Shaping a nanobody against a staphylococcal DUF771 protein

The surface this nanobody covers combines a helical stretch, rich in lysine and acidic residues, with a neighboring, largely polar loop. It belongs to a DUF771 domain-containing protein from Staphylococcus. Every structure and binding outcome here is a computed prediction, with nothing measured in an assay.

Target sequence: MTTKTWWSMEDLMNESNESRKWIKDNLIKNEEVWKEIESFSYLPKHNNDEYRFVGTKMRAFLENNFKRLKEG

Starting nanobody: QVQLQESGGGLVQAGGSLRLSCAASGSDSFLDIMGWYRQAPGKQRELVAHSVGPGYTEYADSVKGRFTISRDNAKNTVYLQMNSLKPEDTAVYYCNAKDHGSGGTVYNYWGQGTQVTVSS

Here is the predicted structure of the unmutated complex.
């Protein structure tokens, strides 16, 4: 379990045990899910930018929505 | 290998409109940033517009209010609606996409370009 406050995409991949593709398809591309997480998510806007997520909120979201996210 | 294919360029009279499309193939998910650059003869390539994921867009000052970028992530396609075209908009328009990978790597892809010519 990471202790970081702000997670990178790699942190989110490691904490969820999911691929970059899965995260992009299921958390960002899916509008219904994105509406729920966008307030604690940051998408890269420039070349030197990176993904960031508020770790405690993202962990809680993943824990509370496990079946919904895995079953679709 | 990601490939970008532009379409929709051509010749148009000043005041007219064109819509450019750029389809990405070879990627297994949406690309983080997609957009358009242009290059007129003898000038440097310049940003026209880019779109970042859901909801964020940025435009060059010279095209604000006239051009609109939009994106269809299901088709992995970006569009540029160009209205109120001026002769100074004449250029080759290039699709560009960027994707962020592990270790801070940024992958950068370019299309072959499509000519837009605006006659007076």
């Amino acid at each position: 379990m990471t202790t970081k406050t702000w997670w990178s995409m790699e942190d989110l991949m490691n904490e969820s045990n999911e691929s970059r593709k899965w995260i992009k398809d299921n958390l960002i591309k899916n509008e219904e899910v994105w509406k729920e997480i966008e307030s604690f998510s940051y998408l890269p806007k420039h070349n030197n930018d990176e993904y960031r997520f508020v770790g405690t909120k993202m962990r809680a979201f993943l824990e509370n929505n496990f079946k919904r996210l895995k079953e679709g | 290998q990601v490939q970008l294919q532009e379409s929709g360029g051509g010749l148009v009279q000043a005041g007219g409109s064109l819509r450019l499309s750029c389809a990405a193939s070879g990627s297994d998910s949406f690309l983080d940033i997609m957009g358009w650059y242009r290059q007129a003869p003898g000038k440097q390539r310049e940003l026209v517009a880019h779109s970042v994921g859901p909801g964020y867009t940025e435009y060059a000052d010279s095209v604000k209010g006239r051009f609109t970028i939009s994106r269809d992530n299901a088709k992995n396609t970006v569009y540029l609606q160009m209205n109120s075209l001026k002769p100074e908009d004449t250029a080759v328009y290039y699709c560009n996409a960027k994707d962020h990978g592990s270790g801070g790597t940024v992958y950068n892809y370019w299309g072959q370009g499509t000519q837009v010519t605006v006659s007076s």

Numbering runs sequentially along each chain, without an antibody numbering scheme. All replacements are in the binder's loops, CDR1 to CDR3. Each mutant is built from and compared with the template, the best design so far.

1. What is the expected affinity change for aspartate 28 to lysine with glycine 101 to histidine? A decrease. In CDR1, Asp28 rests against target Lys21; lysine makes a backbone hydrogen bond there, but brings like charges together. Binder Ser29 and Phe30 lose hydrogen bonds, which new ones from CDR3 apparently do not offset. Position 101 still only grazes target Arg20.

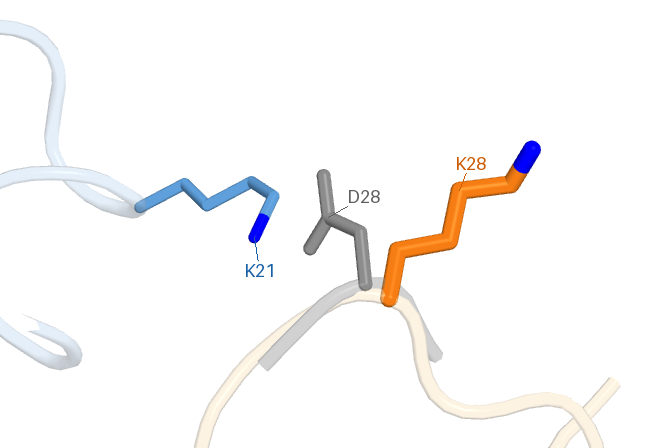
Aspartate 28 to lysine beside target Lys21, with the old side chain gray, the new one orange and target residues blue. Throughout, dashed lines are the polar contacts of just the one model drawn; some don't hold up in repeat predictions, and the text doesn't count them.

2. Does tyrosine 56 to aspartate with serine 102 to tyrosine leave predicted affinity intact? No, it drops. In CDR2, position 56 trades packing on target Lys45 for a salt bridge, perhaps a poor exchange on an exposed surface. Tyr102 in CDR3 merely brushes the target, and binder Ser29 loses its hydrogen bond to target Asp25.

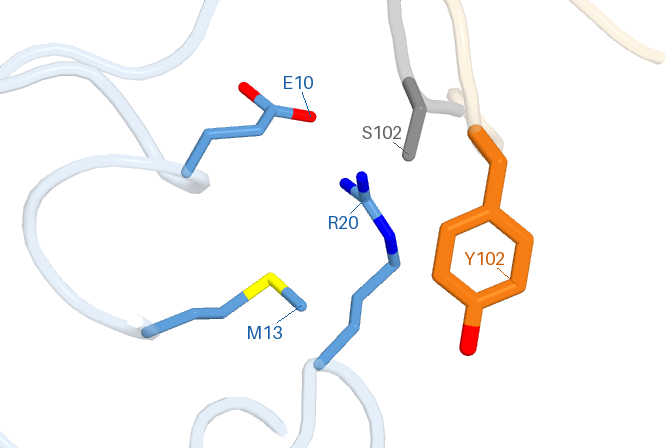
Serine 102 to tyrosine, with target Glu10, Met13 and Arg20.

3. What is the call on isoleucine 33 to leucine: keep, cut or indifferent? Cut; predicted binding worsens. Ile33 in CDR1 lies against target Lys45 and His46, whereas the mutant cannot be placed reliably on the target. These side chains differ only in branching, so shape may matter here.

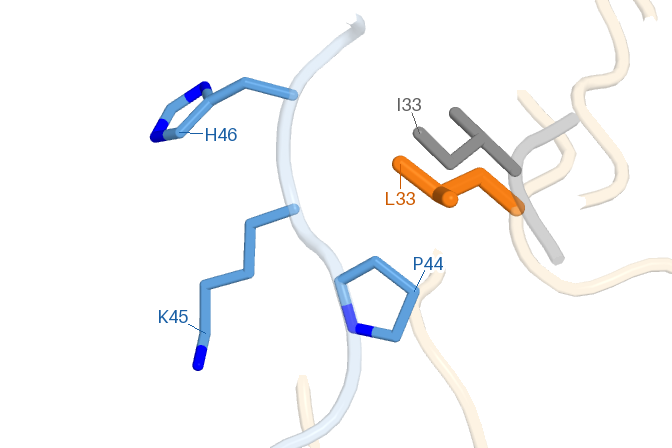
Isoleucine 33 to leucine, with target Pro44, Lys45 and His46.

4. Does proline 54 to alanine with glycine 103 to leucine strengthen the modelled hold on the target? No, it gets weaker. Pro54 in CDR2 sits on target Ile28 and Trp34, while alanine reaches only Trp34, plausibly leaving a hydrophobic patch less covered. Leu103 in CDR3, like the glycine, hardly meets target Glu10.

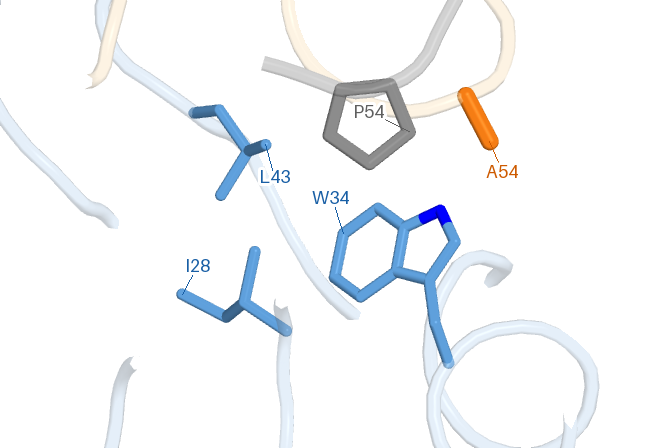
Proline 54 to alanine, with target Ile28, Trp34 and Leu43.

5. How is affinity expected to change with aspartate 28 to serine and tyrosine 56 to lysine? It decreases. The original residues lean on target Lys21 and Lys45, and the mutant has no dependable pose. Removing a negative charge and adding a positive one probably suits these lysines poorly.

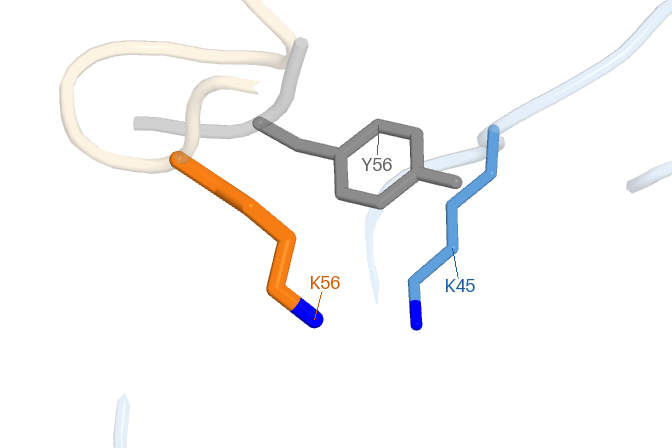
Tyrosine 56 to lysine, with target Lys45.

6. Does predicted affinity survive glycine 101 to arginine with glycine 104 to glutamine? No, it falls. Both CDR3 glycines lie at the fringe. Gln104 now packs against target Glu50, but Arg101 only skims target Glu10 and Arg20. Although CDR3 gains hydrogen bonds, binder Asp28 and Ser29 lose contacts, so the cost may fall on CDR1.

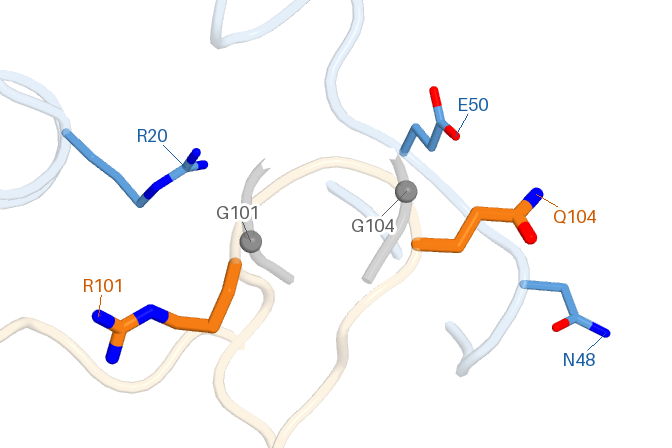
Glycine 104 to glutamine and glycine 101 to arginine, with target Arg20, Asn48 and Glu50.

7. Keep, cut or indifferent for phenylalanine 30 to isoleucine with serine 102 to isoleucine? Cut; modelled binding worsens. Phe30 in CDR1 spans target Lys24, Ile28 and Lys29. The smaller isoleucine keeps the lysines but misses Ile28, a likely loss of hydrophobic contact. Position 102 stays peripheral.

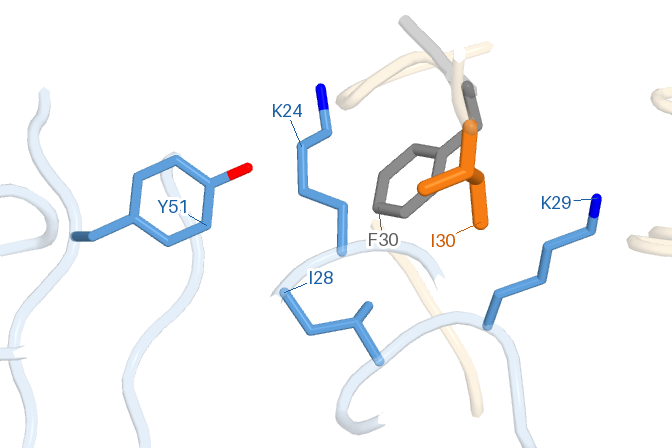
Phenylalanine 30 to isoleucine, with target Lys24, Ile28, Lys29 and Tyr51.

8. Does glycine 103 to arginine strengthen predicted binding? No, it stays roughly where it is. The glycine is just within reach of target Glu10, but arginine finds no lasting partner despite its opposite charge. Small gains elsewhere in CDR3 make no clear difference, and the template stands.

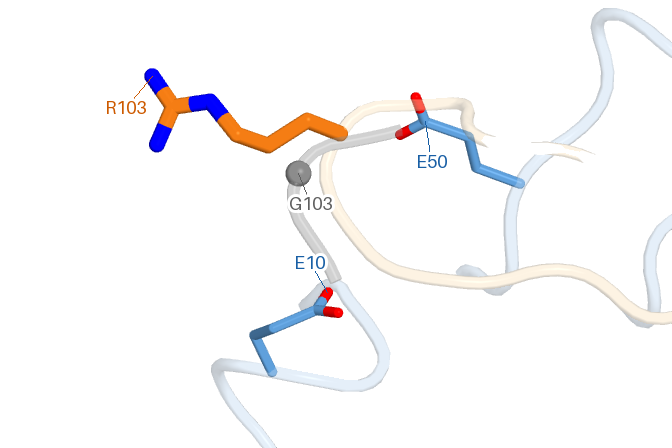
Glycine 103 to arginine, with target Glu10 and Glu50.

9. What affinity change is expected from tyrosine 56 to phenylalanine? None to speak of. Either ring lies against target Lys45, suggesting that the aromatic face does the work and the hydroxyl is dispensable. The template keeps its tyrosine.

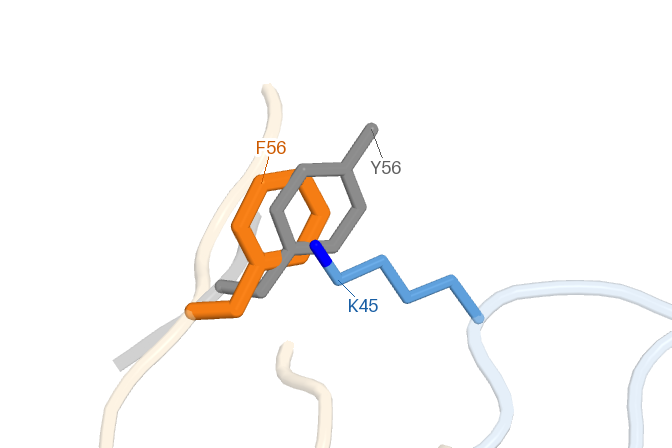
Tyrosine 56 to phenylalanine, with target Lys45.

10. Does valine 106 to glutamine leave computed affinity intact? It actually increases. Valine in CDR3 scarcely reaches target Asn47, while the longer, polar glutamine hydrogen-bonds to target Asn48. An amide seems well matched to this asparagine-bearing loop, and binder Ile33 also gains packing on target Pro44. This mutant becomes the template.

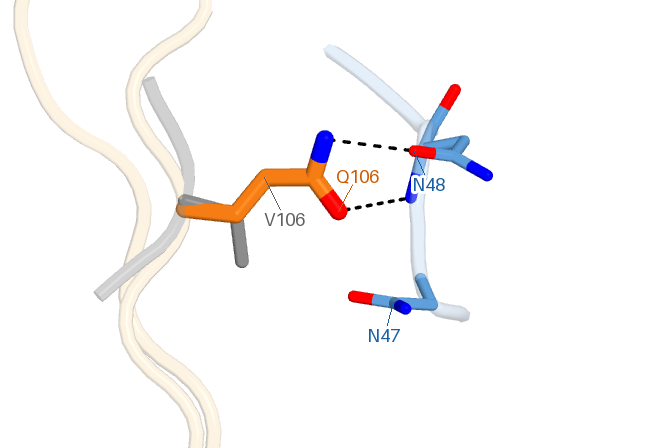
Valine 106 to glutamine, with target Asn47 and Asn48.

11. What is the call on isoleucine 33 to tyrosine with histidine 100 to tyrosine? Keep; predicted binding improves. In CDR3, Tyr100 retains histidine's contacts with target Arg20 and Pro44, adds packing on Asp49 and Tyr51, and hydrogen-bonds to the His46 backbone. Tyr33 touches only target Lys45, where isoleucine also met Pro44 and His46. The contacts point toward Tyr100, but the effects are not separated, and both enter the template.

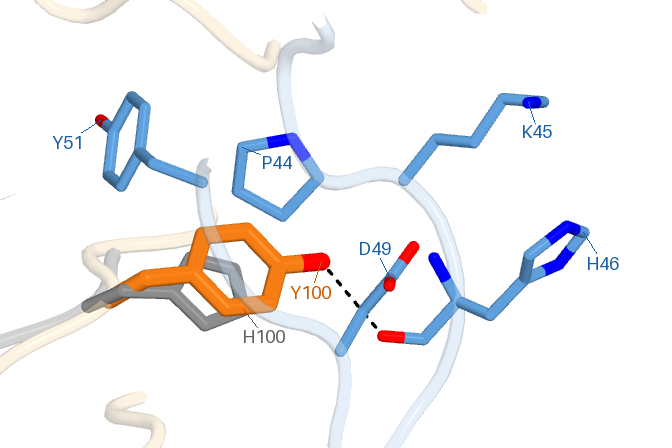
Histidine 100 to tyrosine, with target Pro44, Lys45, His46, Asp49 and Tyr51.

12. Does aspartate 28 to asparagine with tyrosine 100 to glycine tighten the modelled grip? No, it becomes far weaker, and no reliable pose emerges. Glycine removes the ring that fits against the target's loop, while asparagine removes a negative charge near target Lys21. The ring seems the larger loss, though both could contribute.

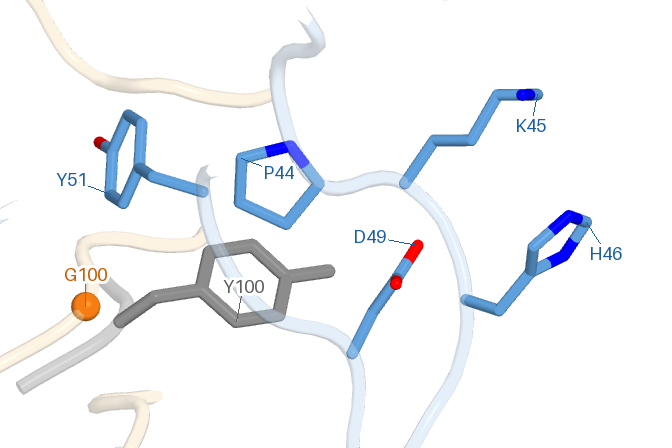
Tyrosine 100 to glycine, laid onto the template's pose, with target Pro44, His46, Asp49 and Tyr51.

13. What is the expected affinity change for aspartate 28 to glutamate with tyrosine 56 to glutamine? A decrease. Glu28 preserves both the charge and the backbone hydrogen bond to target Lys21. Gln56, however, lets go of target Lys45, which forms a salt bridge with binder Glu58. That bridge may be an inadequate substitute for the ring.

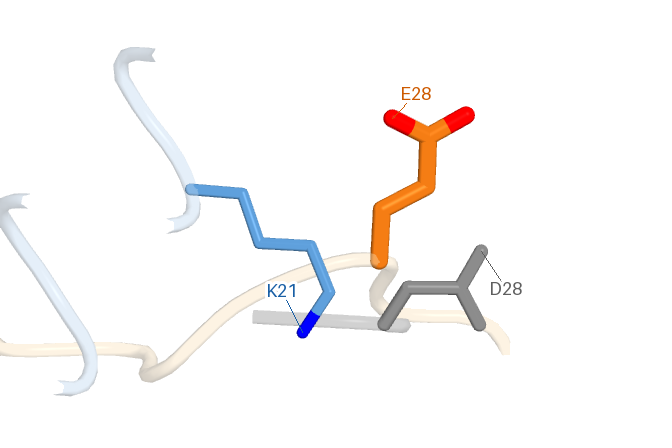
Aspartate 28 to glutamate, with target Lys21.

14. Is predicted affinity intact after phenylalanine 30 to tryptophan with serine 102 to glutamate? No, it drops sharply. In this template Ser102 hydrogen-bonds to target Glu10 and Arg20; glutamate loses both bonds and puts a like charge beside Glu10. Trp30 keeps phenylalanine's packing partners, but CDR2 contacts shift, with Tyr56 leaving target Lys45. Repulsion and extra bulk are both plausible causes.

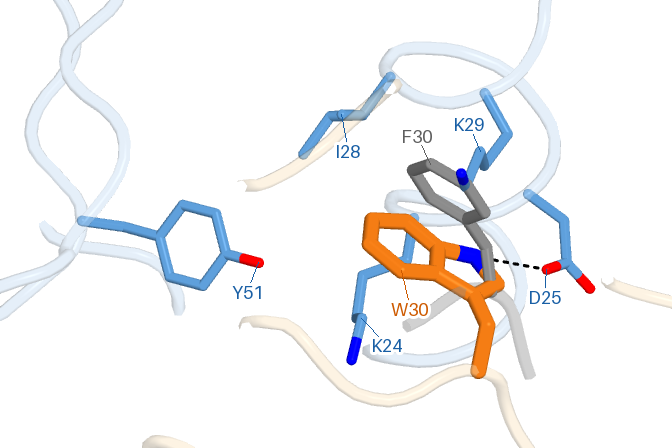
Phenylalanine 30 to tryptophan, with target Lys24, Asp25, Ile28 and Lys29.

15. Keep, cut or indifferent for tyrosine 33 to isoleucine with serine 102 to arginine? Cut; computed binding is much worse. The restored Ile33 still meets target Lys45. Arg102 loses serine's hydrogen bonds to target Glu10 and Arg20, and binder Phe30 and Gln106 also lose hydrogen bonds. A small hydroxyl may fit between those opposite charges better than a long charged chain.

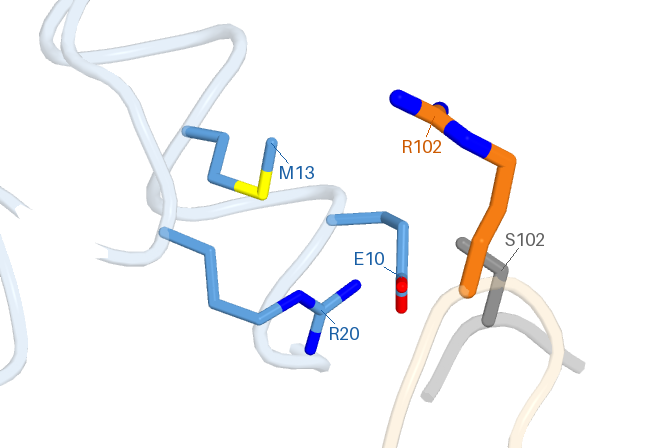
Serine 102 to arginine, with target Glu10, Met13 and Arg20.

16. Does tyrosine 100 to phenylalanine with glycine 104 to leucine strengthen predicted binding? No, it weakens. Phe100 packs on target Pro44 and His46, but loses the hydrogen bond to the His46 backbone and the contacts with Asp49 and Tyr51. The hydroxyl may therefore anchor the ring, although Leu104, which makes no steady contact, could also carry a cost.

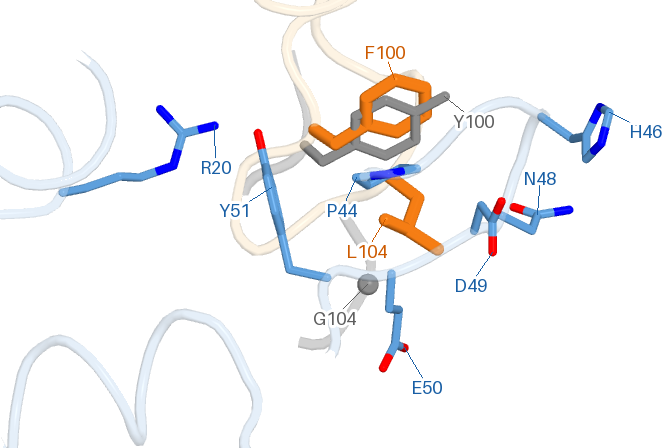
Tyrosine 100 to phenylalanine and glycine 104 to leucine, with target Pro44, His46, Asp49, Glu50 and Tyr51.

17. How is affinity expected to change with phenylalanine 30 to methionine and glycine 104 to lysine? It decreases greatly. Met30 still lies against target Lys29, but loses packing on Lys24 and Ile28 and the backbone hydrogen bond to Asp25. Lys104 touches target Glu50 without forming a salt bridge. A flexible chain seems a poor stand-in for the flat ring.

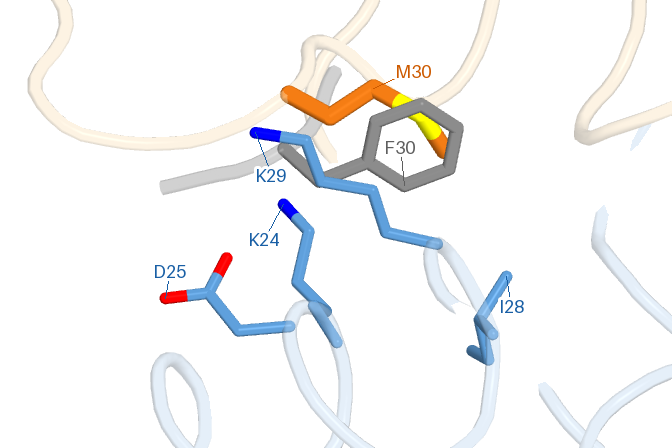
Phenylalanine 30 to methionine, with target Lys24, Asp25, Ile28 and Lys29.

18. Does phenylalanine 30 to tyrosine with glycine 55 to threonine leave modelled affinity intact? It actually rises. Tyr30 keeps all of phenylalanine's contacts. In CDR2, where glycine only brushed target Trp34, threonine hydrogen-bonds to Trp34 and Glu38 and packs on Trp34 and Lys35. Its hydroxyl and methyl suit this mixed patch and probably explain the gain, though it is not tested alone. Both replacements join the template.

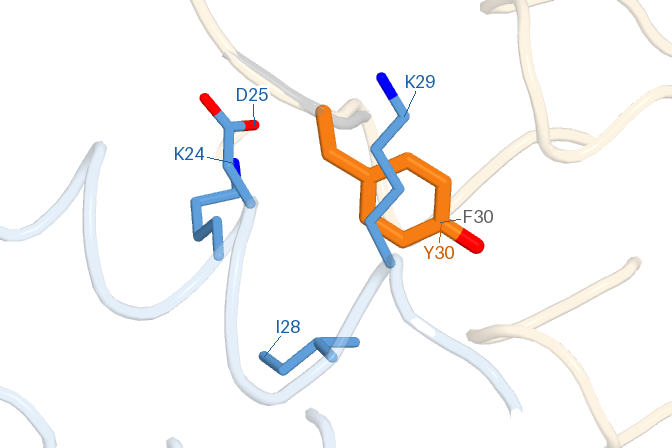
Phenylalanine 30 to tyrosine, with target Lys24, Asp25, Ile28 and Lys29.

19. What is the call on tyrosine 30 to aspartate with tyrosine 100 to serine? Cut; predicted binding is far worse, with no trustworthy pose. One ring covers target Lys24, Ile28 and Lys29, and the other target Pro44 and Asp49. Short polar side chains presumably cannot replace that packing.

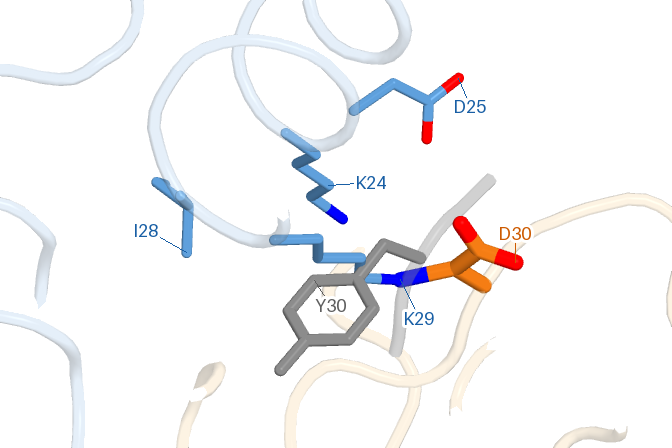
Tyrosine 30 to aspartate, with target Lys24, Asp25, Ile28 and Lys29.

The best design is mutant 18, which differs from the start at Tyr30, Tyr33, Thr55, Tyr100 and Gln106. It is predicted to bind far better, with a confidently modelled interface.

Final nanobody: QVQLQESGGGLVQAGGSLRLSCAASGSDSYLDYMGWYRQAPGKQRELVAHSVGPTYTEYADSVKGRFTISRDNAKNTVYLQMNSLKPEDTAVYYCNAKDYGSGGTQYNYWGQGTQVTVSS

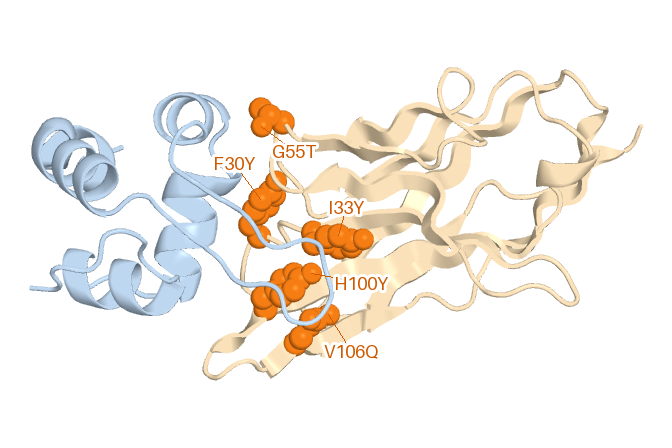
The final complex, with the target pale blue, the binder pale orange and side chains that differ from the start as orange spheres.

What does this target want from a binder? The predictions favor aromatic rings on its helix and loop: tyrosine or phenylalanine at binder position 30 over target Lys24, Ile28 and Lys29, either ring at 56 against target Lys45, and tyrosine at 100 against target Pro44 and the His46 backbone. Binder Tyr33 also meets Lys45, while Pro54 covers target Ile28 and Trp34.

Around these, they favor neutral polar side chains: binder Thr55 by target Trp34 and Glu38, Ser102 by target Glu10, and Gln106 by target Asn47 and Asn48. Binder Asp28 stays beside target Lys21. Binder Asp32 and Asp99 form salt bridges with target Lys24, though neither is varied.

The predictions disfavor losing the rings at binder positions 30, 56 and 100, leucine at 33, and bulky or charged residues at 102, and they show no benefit from enlarging the glycines at 101, 103 and 104. Most of these lessons come from paired replacements, so they are less certain than the single-replacement gain at 106.